The target was a C-type lectin domain-containing protein from Percomorphaceae, possibly just one domain of it.

Target sequence: MASSLYFVVLLCLTGGLWTGANAQGKDQSVNPDEDGDCCVSCPPGWTQFENNCYIFYFSAKDWADAEVACIAVGGNLAPVHNKEQLTFIEEMIKRSTGSEVPSWLGGHDAVKEGVWLWSDGSKFDYKFWSAGEPSNGGGAENCMVNAFSGKANDLNCQNKKSYVCGKSLY

Starting minibinder sequence: VPYPYTPEELRMLAMFNSGQGPTPEQREFVREYLELQEQQEEYNRRKGYSRDAREEDEEWERRDERLFERFFGAPPPPPQ

Predicted structure:
Amino acid sequence: MASSLYFVVLLCLTGGLWTGANAQGKDQSVNPDEDGDCCVSCPPGWTQFENNCYIFYFSAKDWADAEVACIAVGGNLAPVHNKEQLTFIEEMIKRSTGSEVPSWLGGHDAVKEGVWLWSDGSKFDYKFWSAGEPSNGGGAENCMVNAFSGKANDLNCQNKKSYVCGKSLY
Amino acid sequence: VPYPYTPEELRMLAMFNSGQGPTPEQREFVREYLELQEQQEEYNRRKGYSRDAREEDEEWERRDERLFERFFGAPPPPPQ
């Protein structure tokens, strides 16, 4: 029985009326589209941009605790692979809060200064640092925080900040 | 599959992820939140960063929890 696929389809719809469609659009390897397959979609409270889901948390944590919190909800601190992703994250935060709230992203060089990594293990291909950033490893500024100008800064990882979790739809 | 969150956690998540703009009360929370975070960052810069700063972290965490409780009636959700 492929009941697990049907449960995924159930989660794609609003409330109880979806159950009426249960018998038909279920299996599958999702997503080719409209084959009665509701699709994989972001969890409630997450916002989709392209093939990724993002959620903003106000609860201030240091970078490591923020990463643990993102993992607990099925994601990582958000990687940024292009400017459009960063712009989306910035606008999501500004729309929700009315402010440019500095927030942790998934980048760090805490293992070796100058060697930047994403916590989710994807390729670090980011090139959008603010002027003079990453300015200092000076030993102390090892984690990525958004700067709200389409660029990022580095900051000491022990500071407590809001944070953005991301996950891929795949 | 059930949600991974309690109803209170979902309410807090929806507060700042709804796509709607902030209420006046939420804007006041944001101002106080940012002030607290700037105070913490300045304190850390003056004192230096230490792996043994656990007591200081707990003090700032308590301040953060009181701010959240004042505006939302609950502390921020703990990490899983």

Every structure and binding outcome here was predicted by computer modelling of the interface, not measured.

## Mutant 1: Tyr33 to Phe

Tyr33, in the binder's second helix, lay against target Phe58 and Ala60 and hydrogen-bonded to the Phe58 backbone. Its replacement with Phe was predicted to be tolerated, without gain, so the starting design remained the parent. The pose shifted and the hydrogen bond disappeared, but the ring kept both packing partners, suggesting that it mattered more than the hydroxyl.

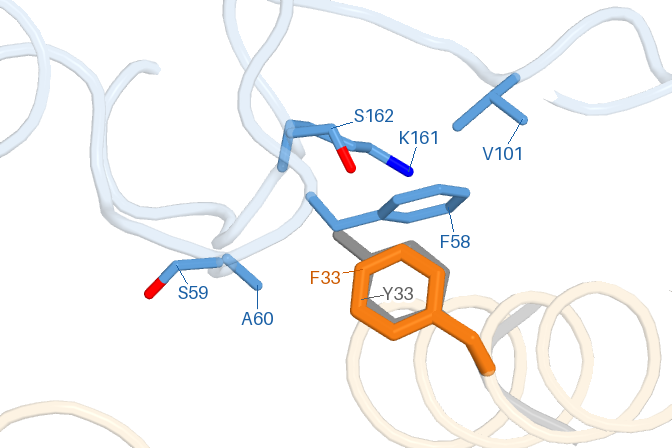
Binder Tyr33 to Phe, with the old side chain gray, the new one orange and target residues, including Phe58 and Ala60, blue. These views use one predicted model apiece and draw its polar contacts as dashes; the description keeps to bonds found in a majority of the models.

## Mutant 2: Pro77 to Tyr

Pro77, in the binder's C-terminal loop, had no stable contact with the target. With Tyr there, the mutant came out ahead in the prediction and became the parent. The new ring only grazed target Tyr57, Ser59 and Tyr163. It may have covered a little more surface, but such light contacts hardly explained the gain.

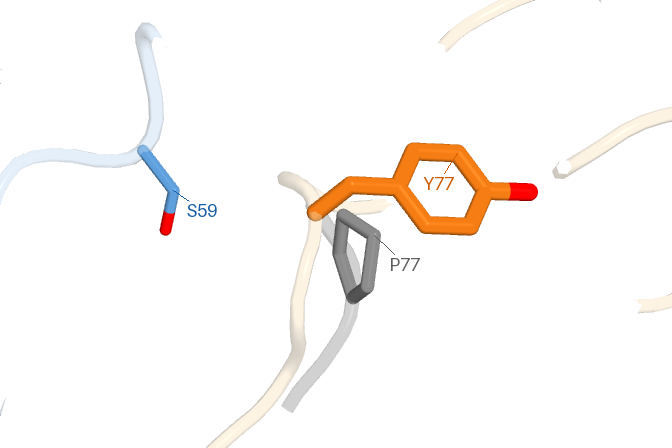
Binder Pro77 to Tyr, with target Ser59.

## Mutant 3: Phe68 to Tyr

Phe68, in the binder's third helix, rested on target Phe58. The modelled interaction got weaker with Tyr, and the parent was kept. Tyr68 hydrogen-bonded to the backbone of target Phe58 and Ala60 but lost the ring packing, while binder Tyr3 gained contact with target Ala72, and binder Tyr5 with target Tyr57 and Val73. A hydroxyl must shed water to enter an interface, and the new bonds probably did not repay both that cost and the lost packing.

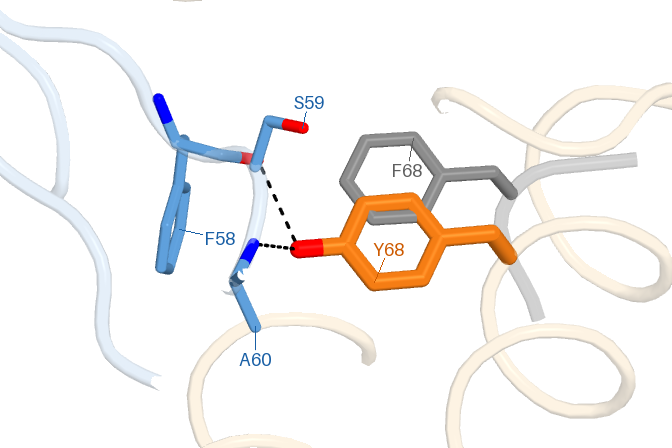
Binder Phe68 to Tyr, with target Phe58, Ser59 and Ala60.

## Mutant 4: Tyr33 to Thr, Phe68 to Asp

Both binder rings touched target Phe58 in the parent, where Tyr33 also met target Ala60 and hydrogen-bonded to Phe58 and Ser162. The double replacement came out far behind in the prediction and was dropped. It could not be placed reliably on the target, so its contacts were unknown. Trading two aromatics for small polar or charged groups plausibly stripped the nonpolar cover from Phe58, though their separate effects were unresolved.

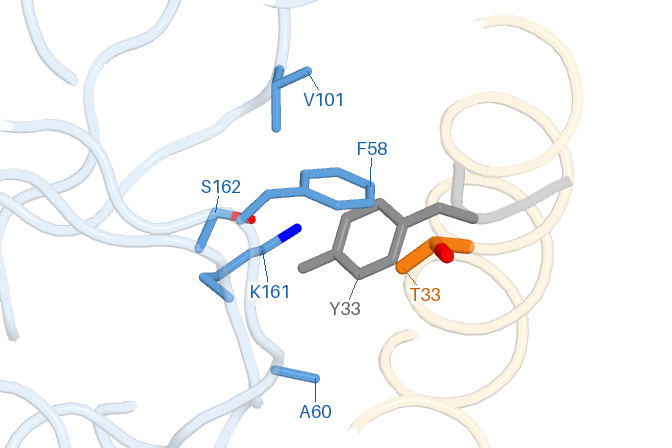
Binder Tyr33 to Thr, with target residues including Phe58, Ala60 and Ser162.

## Mutant 5: Phe68 to Met

Here the binder's Phe68, which leaned on target Phe58, gave way to a flexible nonpolar chain. This was expected to reduce affinity and was not kept. Met68 found no lasting contact, and binder Tyr33 lost its bond to the target Ser162 backbone. New packing of binder Tyr5 on target Tyr57 and Val73, and of binder Met12 on target Phe58, did not compensate. Taken with the Tyr result, this suggested that the site preferred a plain aromatic ring.

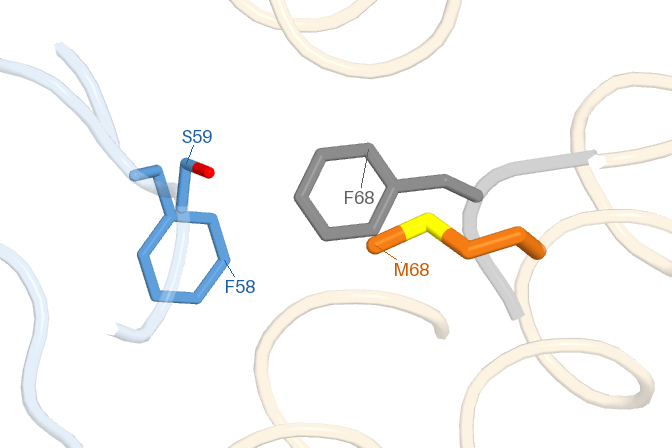
Binder Phe68 to Met, with target Phe58 and Ser59.

## Mutant 6: Tyr5 to Met, Glu9 to Asp

Tyr5, in the binder's N-terminal loop, only brushed target Tyr57, and Glu9, in its first helix, had no consistent partner. The pair of replacements was predicted to be advantageous and was carried forward. Neither new side chain held a stable contact, but binder Pro2 and Tyr3 settled on target Ala72. The benefit may have come indirectly from a rearranged N-terminus, and could not be assigned to either replacement.

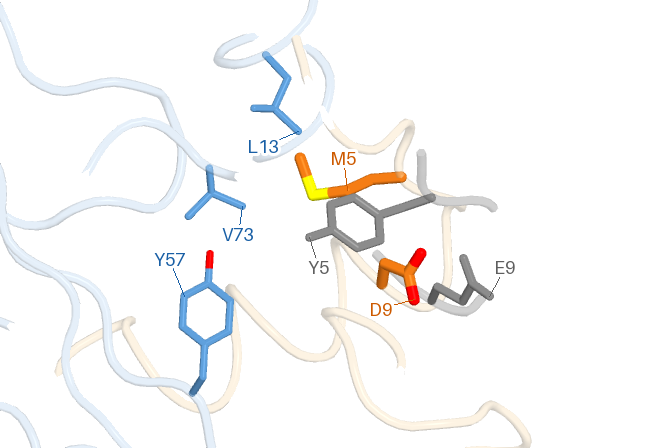
Binder Tyr5 to Met and Glu9 to Asp, with target Leu13, Tyr57 and Val73.

## Mutant 7: Asp64 to Glu

Asp64, in the binder's third helix, made glancing contact with target Ser59 and Ala60. Lengthening it to Glu weakened the modelled interaction, so the parent stood. Glu64 had no steady partner, and the pose moved, bringing binder Met5, Met12 and Phe16 against target Tyr57, Phe58 and Ser96, respectively. Binder Asn17 left target Phe56, and binder Tyr33 lost its bonds to the backbone of target Phe58 and Ser162. The rearrangement apparently gave too little in return.

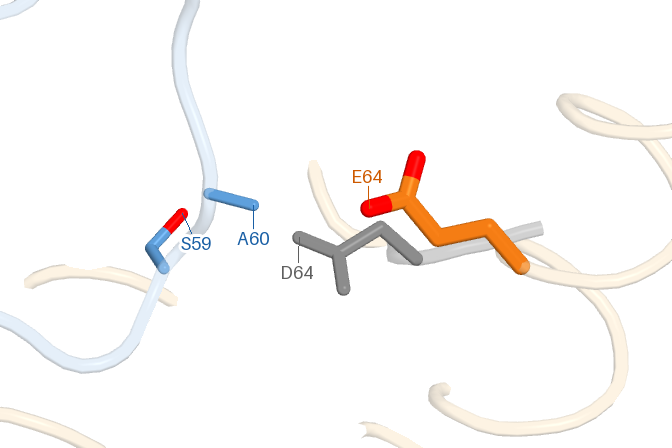
Binder Asp64 to Glu, with target Ser59 and Ala60.

## Mutant 8: Asp64 to Arg

The same binder Asp64, at the fringe of target Ser59 and Ala60, next had its charge reversed. This mutant came out ahead in the prediction and became the parent. Arg64 merely skimmed target Lys160, another positive residue, so direct attraction was an unlikely cause.

The pose shifted, with the same losses at binder Asn17 and Tyr33 as in the Glu mutant and the same gains at Met5 and Met12. One difference was a new hydrogen bond from binder Asp9 to target Ser59, which may have tipped the balance.

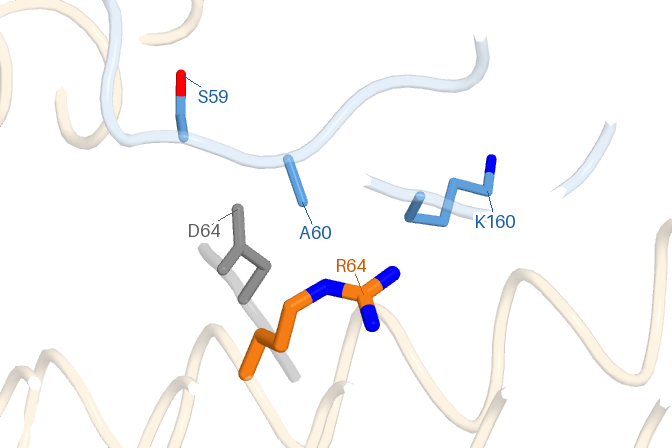
Binder Asp64 to Arg, with target Ser59, Ala60 and Lys160.

## Mutant 9: Met12 to Ile, Leu34 to Val

Met12, in the binder's first helix, covered target Phe58 and Ser59, while Leu34, in the second, met target Val101. Together the replacements were predicted to be severely damaging and were discarded. Ile12 still reached Phe58 and Val34 still reached Val101, but the pose changed. Binder Gln37 and Glu41 gained packing on target Ala60 and Leu155, respectively, and binder Arg64 came close to target Lys160. Repulsion between those positive charges may have hurt, as may putting two beta-branched residues into helices.

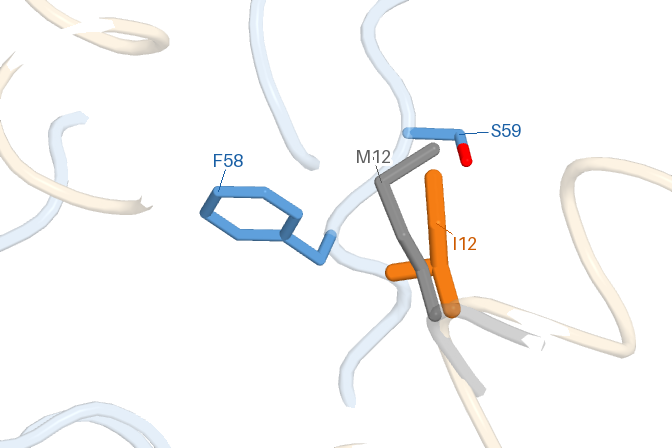
Binder Met12 to Ile, with target Phe58 and Ser59 and the old binder laid onto the new pose.

## Mutant 10: Pro7 to Ala

Pro7 sat near the start of the binder's first helix without engaging the target. Ala left the prediction essentially level and was not adopted. It made no stable contact either, consistent with a position outside the interface.

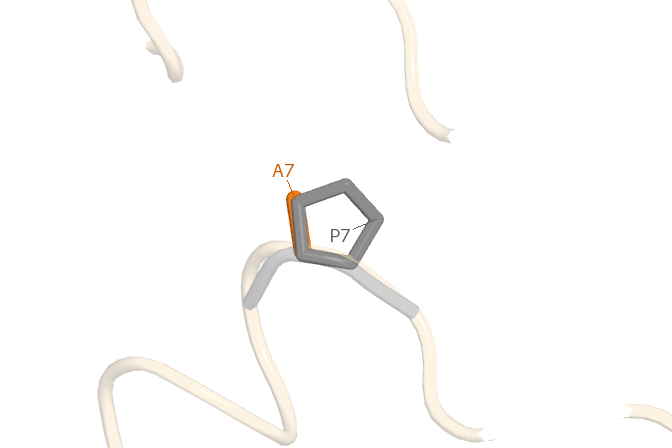
Binder Pro7 to Ala, with no target residue near enough to draw.

## Mutant 11: Asp9 to Asn, Phe16 to Val

In the binder's first helix, Asp9 touched and hydrogen-bonded to target Ser59. Phe16 lay on target Phe58 and Thr97, with a backbone hydrogen bond to Ser96. Replacing both was expected to reduce affinity greatly, and the parent stayed.

Asn9 only grazed target Phe58, and Val16 rested on Ser96 alone. Binder Asn17 lost its bond to the target Phe56 backbone, and target Ala60 exchanged packing from binder Tyr33 for Arg64. Losing the large ring, the Ser59 bond or both could account for the drop.

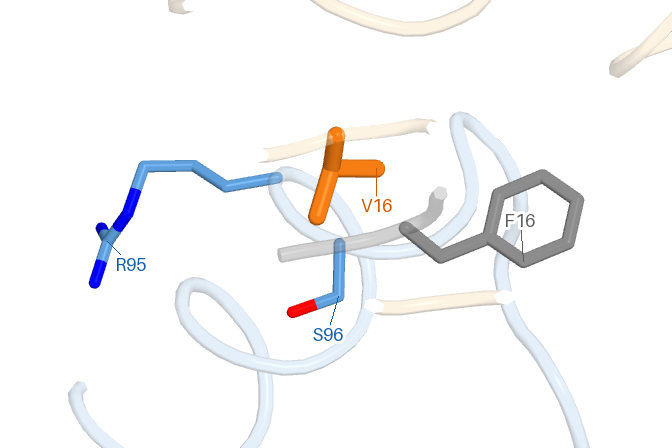
Binder Phe16 to Val, with target Arg95 and Ser96 and the old binder laid onto the new pose.

## Mutant 12: Met12 to Leu, Leu13 to Tyr

Binder Met12 contacted target Phe58 and Ser59, and its helix neighbour Leu13 contacted target Tyr57. This pair was predicted to be tolerated but did not displace the parent. Leu12 kept Phe58 and Tyr13 kept Tyr57, although binder Tyr33 lost a bond to the target Ala60 backbone. Bulky side chains that preserved the packing on these two rings seemed sufficient.

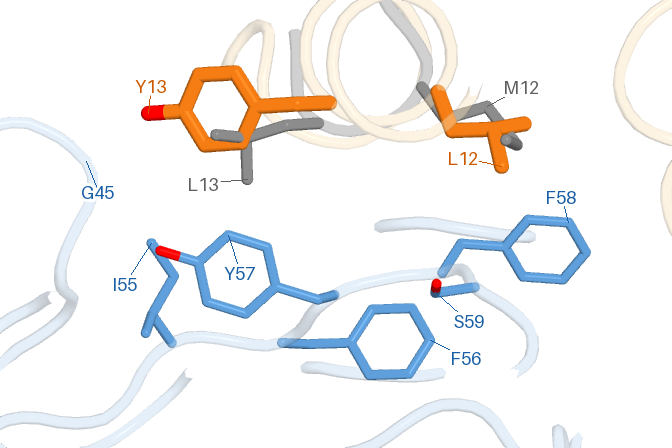
Binder Met12 to Leu and Leu13 to Tyr, with target residues including Tyr57, Phe58 and Ser59.

## Mutant 13: Leu34 to Gln

Binder Leu34 sat against target Val101. With polar Gln in its place, the modelled interaction was about as strong, and the parent was retained. Gln34 kept the Val101 contact and added a hydrogen bond to target Ser99, which perhaps only offset the loss of hydrophobic character.

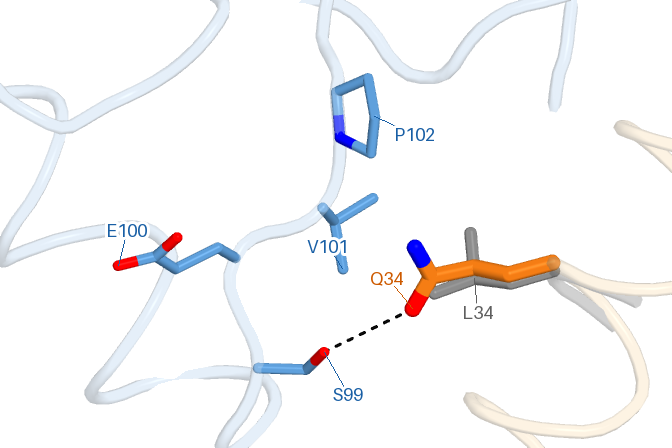
Binder Leu34 to Gln, with target Ser99, Glu100, Val101 and Pro102.

## Mutant 14: Gln37 to Met

Gln37, in the binder's second helix, ran along target Lys160 and Lys161 and hydrogen-bonded to the Lys160 backbone. Met came out roughly even in the prediction and was not carried forward. It lay against target Ala60 and Lys161, and binder Arg64 also reached Ala60. Nonpolar contact apparently stood in for the lost bond.

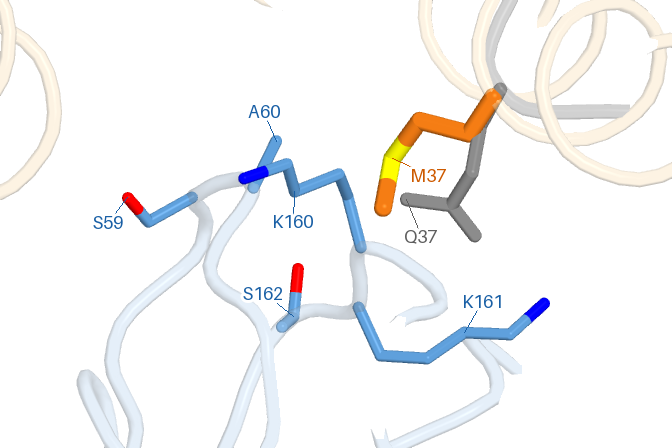
Binder Gln37 to Met, with target residues including Ala60, Lys160 and Lys161.

## Mutant 15: Val30 to Ala, Glu41 to Leu

Along the binder's second helix, Val30 touched target Phe58 and Thr97, while Glu41 touched target Asn159 and formed a salt bridge with Lys161. The double mutant fell far behind in the prediction and was set aside. No trustworthy pose emerged. Ala would fill less space beside Phe58, and Leu cannot pair with a lysine's charge, so either or both could have been responsible.

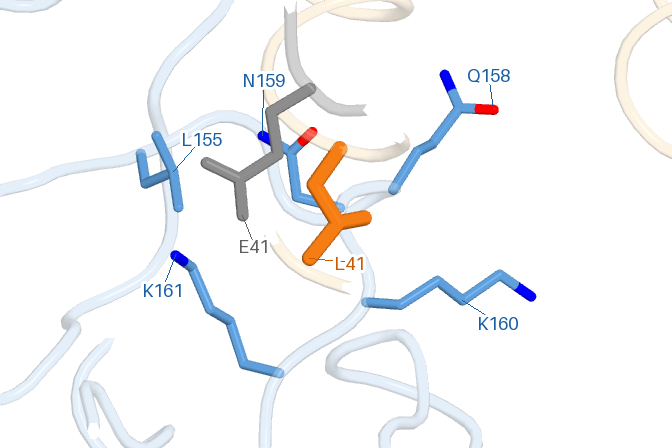
Binder Glu41 to Leu, laid onto the parent's pose, with target residues including Asn159 and Lys161.

## Mutant 16: Tyr49 to His

Tyr49, in the loop after the binder's second helix, spanned target Asn156, Gln158 and Asn159 and hydrogen-bonded to Asn159. His was predicted to be damaging, so Tyr stayed. His49 held no stable contact, and binder Tyr33 lost both its packing and its hydrogen bond with target Ala60. The smaller ring probably could not bridge this polar target loop.

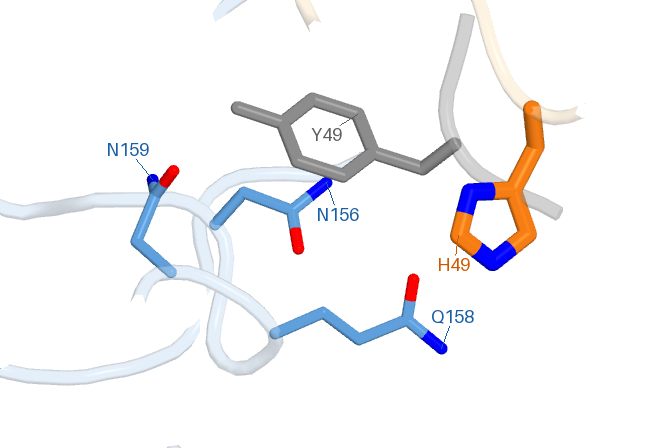
Binder Tyr49 to His, with target Asn156, Gln158 and Asn159.

## The resulting design

The best design was mutant 8, which carried Tyr5 to Met, Glu9 to Asp, Asp64 to Arg and Pro77 to Tyr. It came out far ahead of the start in the prediction, with a confidently modelled interface.

Final sequence: VPYPMTPEDLRMLAMFNSGQGPTPEQREFVREYLELQEQQEEYNRRKGYSRDAREEDEEWERRRERLFERFFGAPPYPPQ

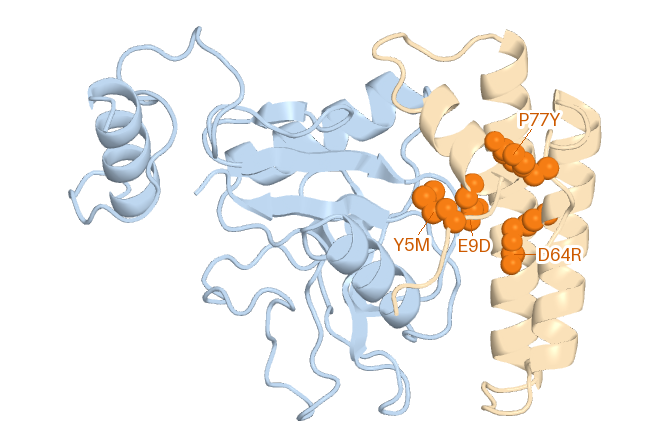
The final complex, with the target pale blue, the binder pale orange and side chains that differ from the start as orange spheres.

The predictions favored a nonpolar cradle around target Phe58, built from binder Met12, Phe16, Phe29, Val30 and an aromatic ring at 33, with Met5 and Leu13 covering neighbouring target Tyr57. Phe was also preferred at binder position 68, although it was tested before the pose changed and was not among the final contacts. Around this core, the favored design paired binder Asp9 with target Ser59, acidic binder Glu41 with target Lys161, and binder Tyr49 with the target loop around Asn159.

Binder positions 34 and 37 accepted either polar or nonpolar chains of similar reach, and the predicted gains all came from positions that had little direct contact beforehand. The predictions disfavored a smaller ring at 49, the beta-branched pair at 12 and 34, and combinations that shrank the residues around target Phe58, including those that also removed the acid at binder position 9 or 41.